Minibinder design against a Pseudomonas DUF1842 protein

The target is a DUF1842 domain-containing protein from Pseudomonas, and the sequence used here may cover just one domain. Its binding site is a set of strands and their neighboring loops.

Target sequence: MPTTQKTSHDHTSPNPHKATGFMHVEVIALSGNRILLNIHQIHRDMGGTRITGNATENGIRYTVSFTMSEEFLPAGQYDFPGDRIRDIHYMVVIPGQPEWVYPARRAHLVIYENTPAPFISGDLIFETQAVGGEEYRVEIRPFEVRGKD

Starting binder, 71 residues: MTYEEKKDIAEEVAADVLADNGVDAPFTVIPVPRDDDGRPSFAVALLSDDPAPDPELLEEFRRRAEEALAQ

Predicted complex (target, then binder):
């Protein structure tokens, strides 16, 4: 068999199927204070149903995440509460403190495209439960995720 | 185990941990992504205006939930 030429330039990649992409995430406190999260890491796991974005700033880790009822949830609009999305949350981990988890009390997801490439794009906006006297509106628009973990 | 069965276990553990520590607050549990090996993990959120719970309480929940879910 003749040897086919490798076209990849990254022979050390530990997970060639790891998800990549982009999320524009703003977190708005009740005070109206607005923080843009610099999402540097994206995951699509649990069989392609869970989408996660992580940011780290000044040692503080921020996470946004949601889970779809199925990997190939069709393009359209979906609300929480509802049966098509779950486990929607914002999470903050400060060194030396316990994690702060803010589950959504309501959310609206728009999927523009969700294909078996795999590729998904959309918007997610949610309002959290009050936890420790804090609640947030979180706007993820757009998100684009290519591949899966 | 199904998602619902895991959540039921995590909720039971959270209720036990809160009771053991004298905390009478509404709560919810939610699966969260963590950096370790992709194992399922839950966090507990206290749905109250009270200050943050003792860090030891949340760590106790994590430990006991992981133990219960491993069975």
């Amino acid at each position: 068999m003749p040897t086919t030429q490798k076209t990849s330039h990254d022979h050390t990649s530990p997970n060639p199927h790891k998800a990549t992409g982009f999320m524009h995430v703003e977190v708005i406190a009740l005070s109206g204070n607005r923080i843009l999260l610099n999402i540097h890491q994206i995951h699509r796991d649990m069989g392609g149903t869970r989408i996660t974005g992580n940011a780290t700033e000044n040692g503080i880790r921020y996470t946004v995440s949601f889970t779809m009822s199925e990997e190939f949830l069709p393009a359209g609009q979906y609300d929480f509460p509802g049966d098509r999305i779950r486990d929607i949350h914002y999470m903050v981990v400060i060194p030396g403190q316990p994690e702060w988890v803010y589950p959504a009390r309501r959310a609206h997801l728009v999927i523009y495209e969700n294909t078996p490439a795999p590729f998904i794009s959309g918007d997610l906006i949610f309002e959290t439960q009050a936890v420790g006297g804090e609640e947030y509106r979180v706007e993820i628009r757009p998100f684009e995720v290519r591949g899966k973990d | 185990m199904t998602y619902e069965e895991k959540k039921d276990i995590a909720e039971e553990v959270a209720a036990d941990v809160l009771a053991d520590n004298g905390v009478d607050a509404p709560f919810t549990v939610i699966p969260v992504p963590r950096d370790d090996d992709g194992r399922p993990s839950f966090a507990v959120a206290l749905l109250s205006d009270d200050p943050a719970p003792d860090p030891e309480l949340l760590e106790e929940f994590r430990r006991r939930a992981e133990e219960a879910l491993a069975q």

The target's strands contribute side chains such as Thr52, Ser65, His89, Met91, Val101 and Pro103, while its loops supply Arg86, Asp87, Pro98, Glu99 and the stretch from Gln129 to Gly132. The binder meets them with two helices, two strands and loop residues. Structures and effects on binding alike are computed by a predictive model, and none is measured. Each variant is made from and compared with the reference, the best design so far, which at first is the starting binder. All mutations are in the binder.

Ile30Met is a poorer predicted binder. Ile30, on the binder's first strand, rests against the target's Asp87, His89 and Pro103. Methionine keeps these partners and also reaches Val101, so lost contacts do not explain the drop. A flexible, unbranched chain may simply fit this surface less snugly.

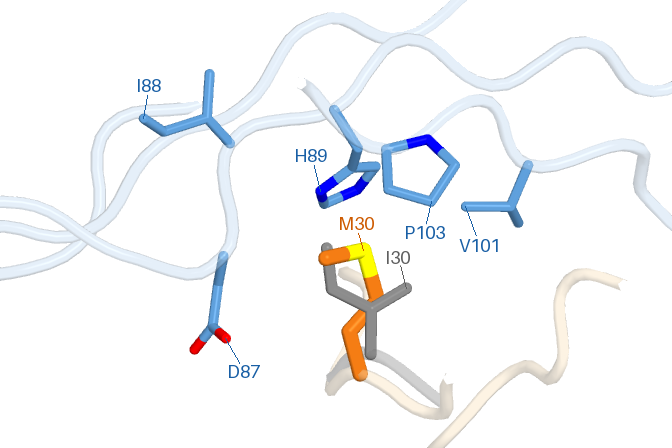
Ile30Met near target Asp87, His89, Val101 and Pro103, with the old side chain gray, the new one orange and target residues blue. Throughout, dashed lines are the polar contacts of just the one model drawn; the text counts only contacts that most of the models share.

With Val32Ile, computed binding goes down sharply. Val32 lies in the loop after the first strand, against target His89, Met91 and Val101. Isoleucine keeps the histidine and methionine but trades Val101 for Glu99. The addition of just a methylene suggests that space here is tight.

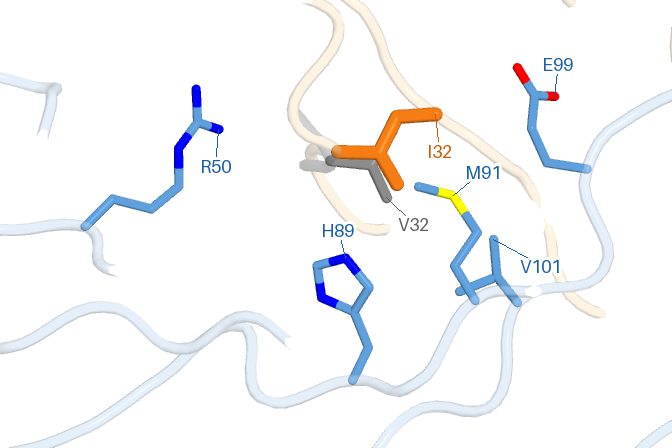
Val32Ile with target His89, Met91, Glu99 and Val101.

Ile30Arg is predicted to bind far more weakly, and the model cannot place it on the target with confidence. Although target Asp87 offers a nearby negative charge, a long, charged side chain probably cannot replace isoleucine's packing against His89 and Pro103.

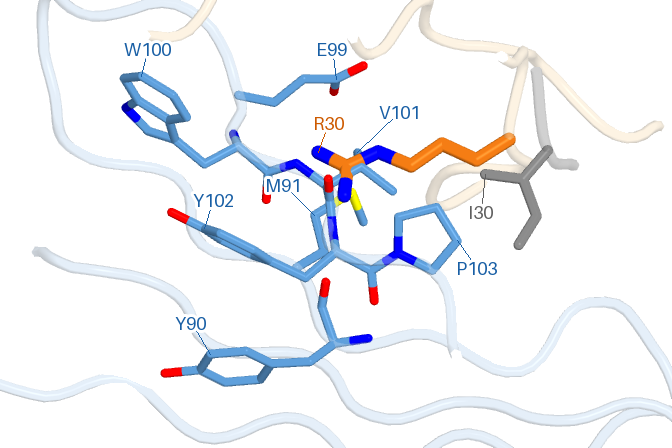
Ile30Arg laid onto the reference pose, with target Tyr90, Met91 and Glu99 through Pro103.

Ser48Val leaves predicted binding essentially unchanged. This position on the binder's second strand hydrogen bonds to target Gly132 backbone to backbone, which valine does equally well. A further backbone bond, from binder Asp49 to target Gly133, brings no evident benefit. The mutation is not kept.

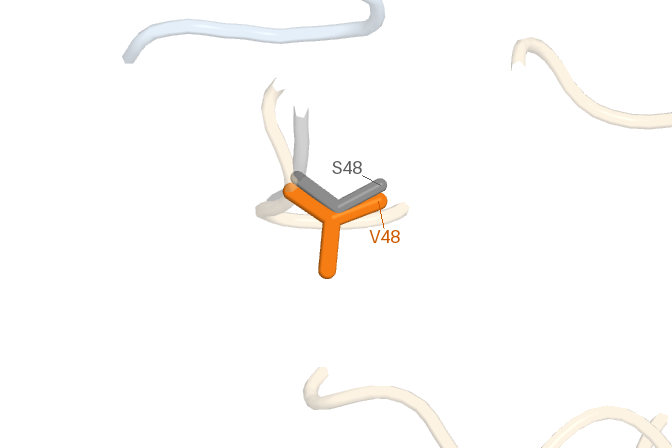
Ser48Val, with no target residue close enough to be drawn.

Val32Ile/Pro33His greatly reduces predicted binding. Ile32 again touches target Glu99 in place of Val101, and His33 gives up the proline's seat on target Thr52 and Ser65 for His43. Binder Ile30 picks up Val101. Since Val32Ile is already very costly alone, the histidine's own effect is unclear.

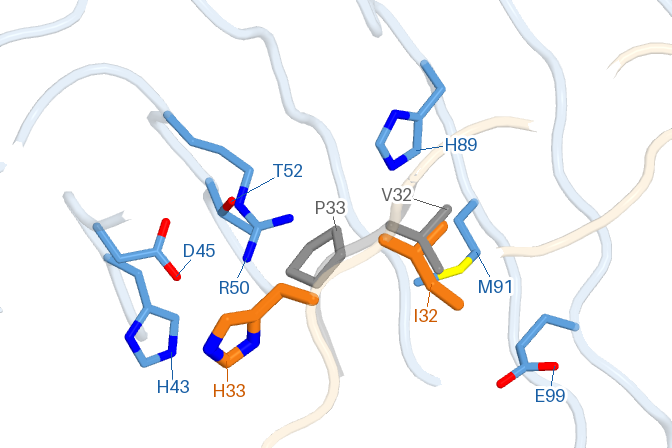
Val32Ile/Pro33His with target His43, Thr52, His89, Met91 and Glu99.

Ala43Gln is a much poorer predicted binder. Ala43, on the second strand, sets its methyl group against target Val101, whereas the glutamine variant has no reliable docked arrangement. The likely reading is that this close, nonpolar contact has little room for a longer, polar side chain.

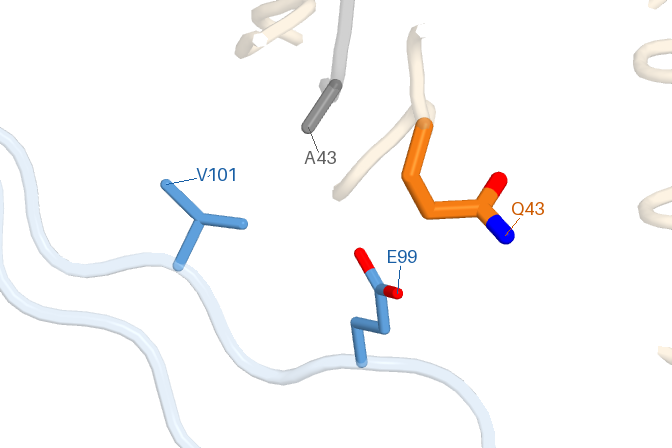
Ala43Gln beside target Glu99 and Val101.

For Tyr3Phe/Ser48Val, computed binding falls steeply. Tyr3, on the binder's first helix, lies against target Arg86 and Asp87 and hydrogen bonds to the aspartate. Phenylalanine lacks the hydroxyl, loses both partners and settles on target Met46, while Val48 retains the backbone bond to Gly132. Ser48Val is neutral alone, which points to the loss of tyrosine as the cause.

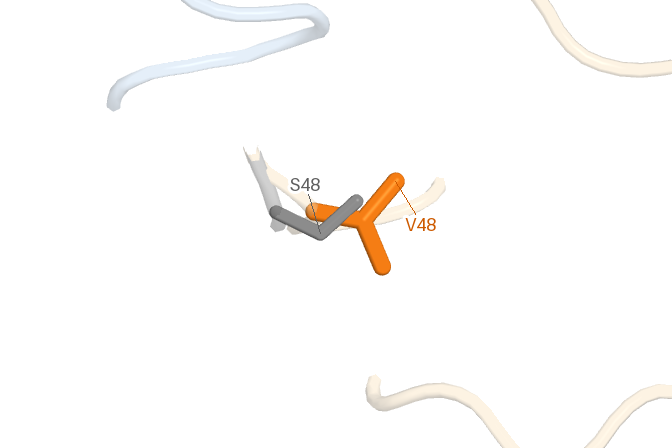
The Ser48Val mutation of this variant, with no target residue near enough to be drawn.

Tyr3Gln/Asp49Thr is predicted to bind more weakly. Gln3 leaves target Arg86 and Asp87 and only grazes Met46. Position 49, on the second strand, skims target Gly132 and Gly133 as either residue. New packing of binder Ile30 on target Val101 and binder Leu58 on target Trp100 does not make up the difference. Losing the tyrosine is again a plausible cause, though neither mutation is tested alone.

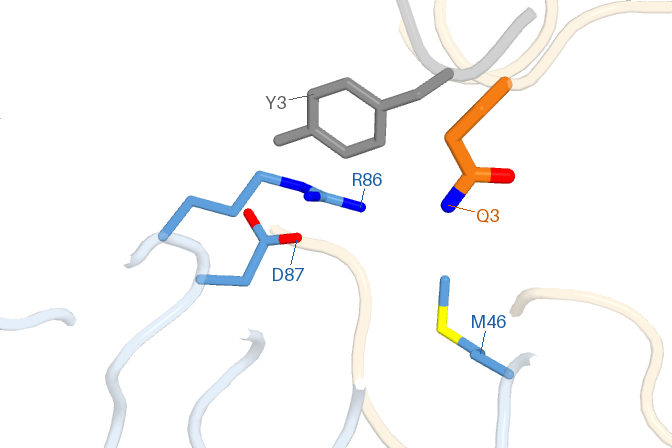
Tyr3Gln with target Met46, Arg86 and Asp87.

Predicted binding is heavily reduced by Ile30Val/Arg34Ser, which yields no trustworthy pose. Valine shortens the side chain that covers target Asp87, His89 and Pro103, and serine removes the charge behind the binder loop's salt bridge to target Glu99. Either or both could be responsible.

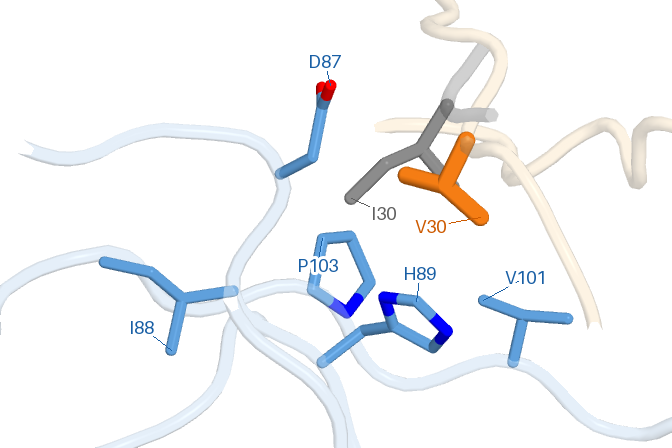
Ile30Val with target Asp87, His89, Val101 and Pro103.

Ala43Glu/Asp50Ser is also a far poorer predicted binder, and its position on the target is uncertain. Binder Asp50 only brushes target Gly132 in the reference. Glutamate at 43 would crowd target Val101 and bring a negative charge near Glu99. That fits the glutamine result, but the pair does not separate the two effects.

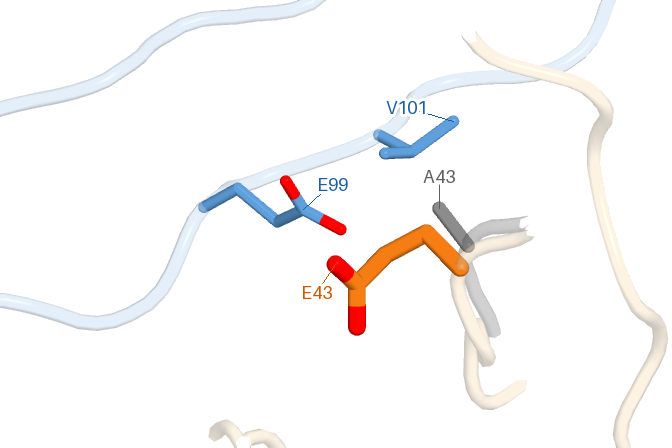
Ala43Glu laid onto the reference pose, beside target Glu99 and Val101.

Val32Trp sends computed binding far down. The valine's contacts with target His89, Met91 and Val101 give way to a complex the model cannot settle on. As with isoleucine, added bulk seems to be the trouble, and an indole ring adds much more.

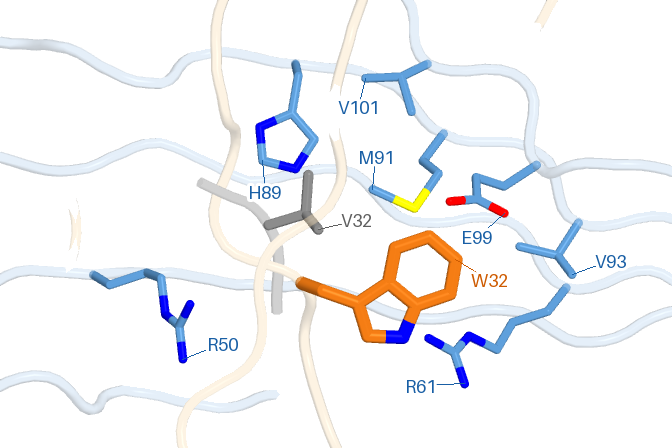
Val32Trp among target Arg50, His89, Met91, Glu99 and Val101.

Pro26Arg/Asp49Tyr is a better predicted binder and becomes the reference. Position 26, on the first strand, has no consistent contact with the target before or after. Tyr49 only grazes target Gly132, where aspartate grazed Gly132 and Gly133, and binder Ala52 comes off target Trp100. These contacts do not account for the gain. The pair makes the binder less negative, which might suit a site containing Asp87 and Glu99, but neither mutation can be credited separately.

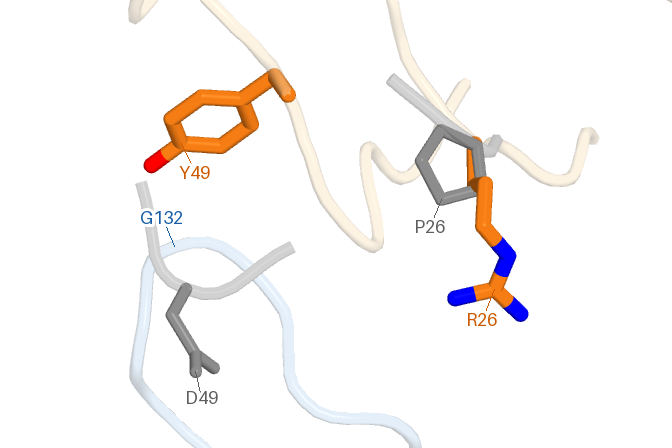
Pro26Arg/Asp49Tyr near target Gly132, with the old binder laid onto the new pose.

Adding Thr28Ile improves predicted binding, and this variant takes over as the reference. Thr28, on the first strand, hardly reaches target Pro103, whereas isoleucine packs against both Pro103 and Gln129. Binder Ala45 also gains a contact with target Val101. Isoleucine keeps the beta branching that suits a strand, and its larger, nonpolar surface probably fills space that threonine leaves open.

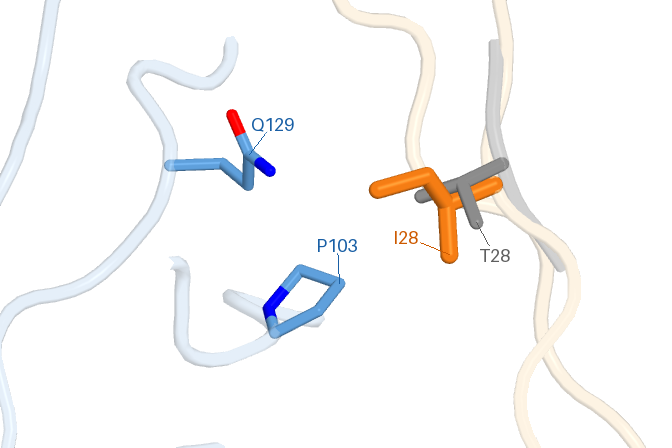
Thr28Ile with target Pro103 and Gln129.

Leu47Ala/Tyr49Asp is predicted to bind much more weakly. Leu47, on the second strand, leans on target Gln129, while alanine makes only glancing contact with Gln129 and Ala130. The restored Asp49 skims target Ala130 instead of Gly132. Binder Ala52 and Pro53 move onto target Trp100 without compensating. Lost leucine packing is a reasonable explanation, but the reversal at 49 may contribute too.

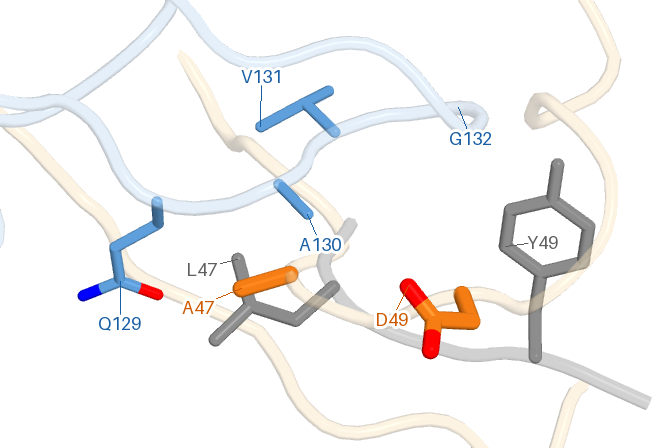
Leu47Ala/Tyr49Asp with target Gln129, Ala130, Val131 and Gly132.

With Ile30Leu, computed binding stays about level, and the reference is retained. In this background Ile30 touches target Asp87, His89, Val101 and Pro103, and leucine keeps all but Val101. Binder Ala45 also loses Val101, while binder Asp35 forms a salt bridge with target Arg61. A branched, nonpolar side chain of isoleucine's size appears to be what this position needs.

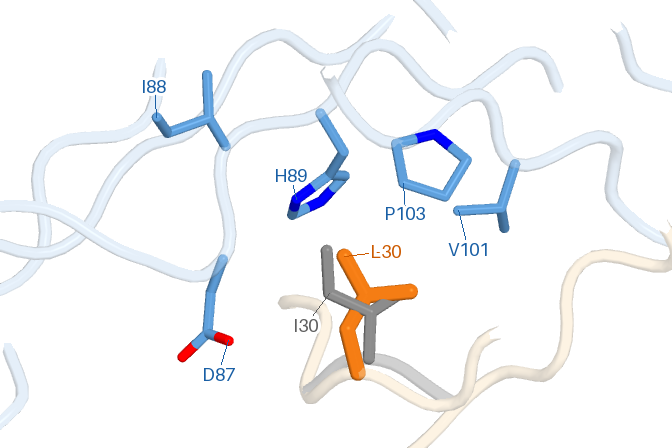
Ile30Leu with target Asp87, His89, Val101 and Pro103.

Ala43Val lowers predicted binding. Valine still touches target Val101, but binder Arg34 loses its salt bridge to Glu99, Ala45 comes off Val101 and Pro55 comes off Pro98. Even a nonpolar enlargement seems to push the surfaces apart, so size, and not just polarity, probably matters here.

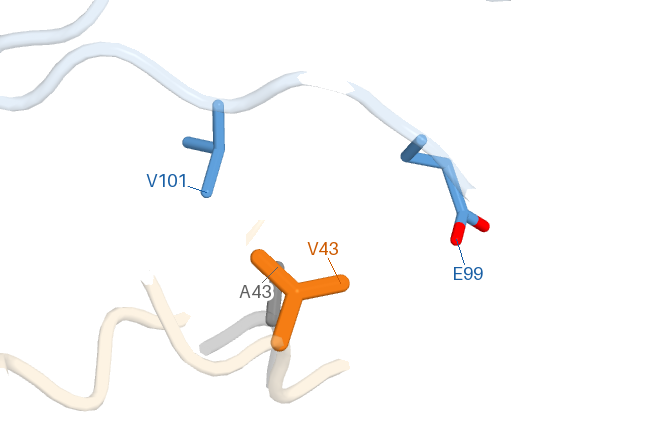
Ala43Val beside target Glu99 and Val101.

The best design overall carries Pro26Arg/Thr28Ile/Asp49Tyr. It is a far better predicted binder than the starting design, and its interface is modelled with confidence.

Final sequence: MTYEEKKDIAEEVAADVLADNGVDARFIVIPVPRDDDGRPSFAVALLSYDPAPDPELLEEFRRRAEEALAQ

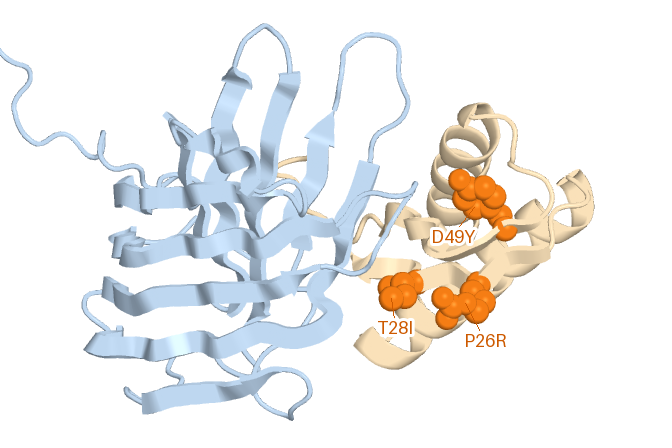
The final complex, with the target pale blue, the binder pale orange and side chains that differ from the start as orange spheres.

The predictions favor a closely fitted, mostly nonpolar binder surface across the target's His89, Met91, Val101 and Pro103. On the binder, that means isoleucine at 28 against Pro103 and Gln129, isoleucine or leucine at 30, valine at 32 and alanine at 43. Around this center, they favor keeping Tyr3 for its packing and hydrogen bond at target Arg86 and Asp87. Arg26 and Tyr49 are favored as a pair, for reasons the contacts leave open.

The final model also rests binder Pro33 on target Thr52 and Ser65, pairs Arg34 with Glu99 and sets Leu47 on Gln129, though these positions are changed only alongside others. Binder Pro31 on Asp87, Ala45 on Val101 and Pro103, and Pro55 and Leu58 on Pro98 complete the interface and are untested. Position 48 accepts serine or valine. The changes to avoid, by these predictions, are extra bulk at 32 or 43, a long flexible or charged side chain at 30, and loss of the tyrosine at 3.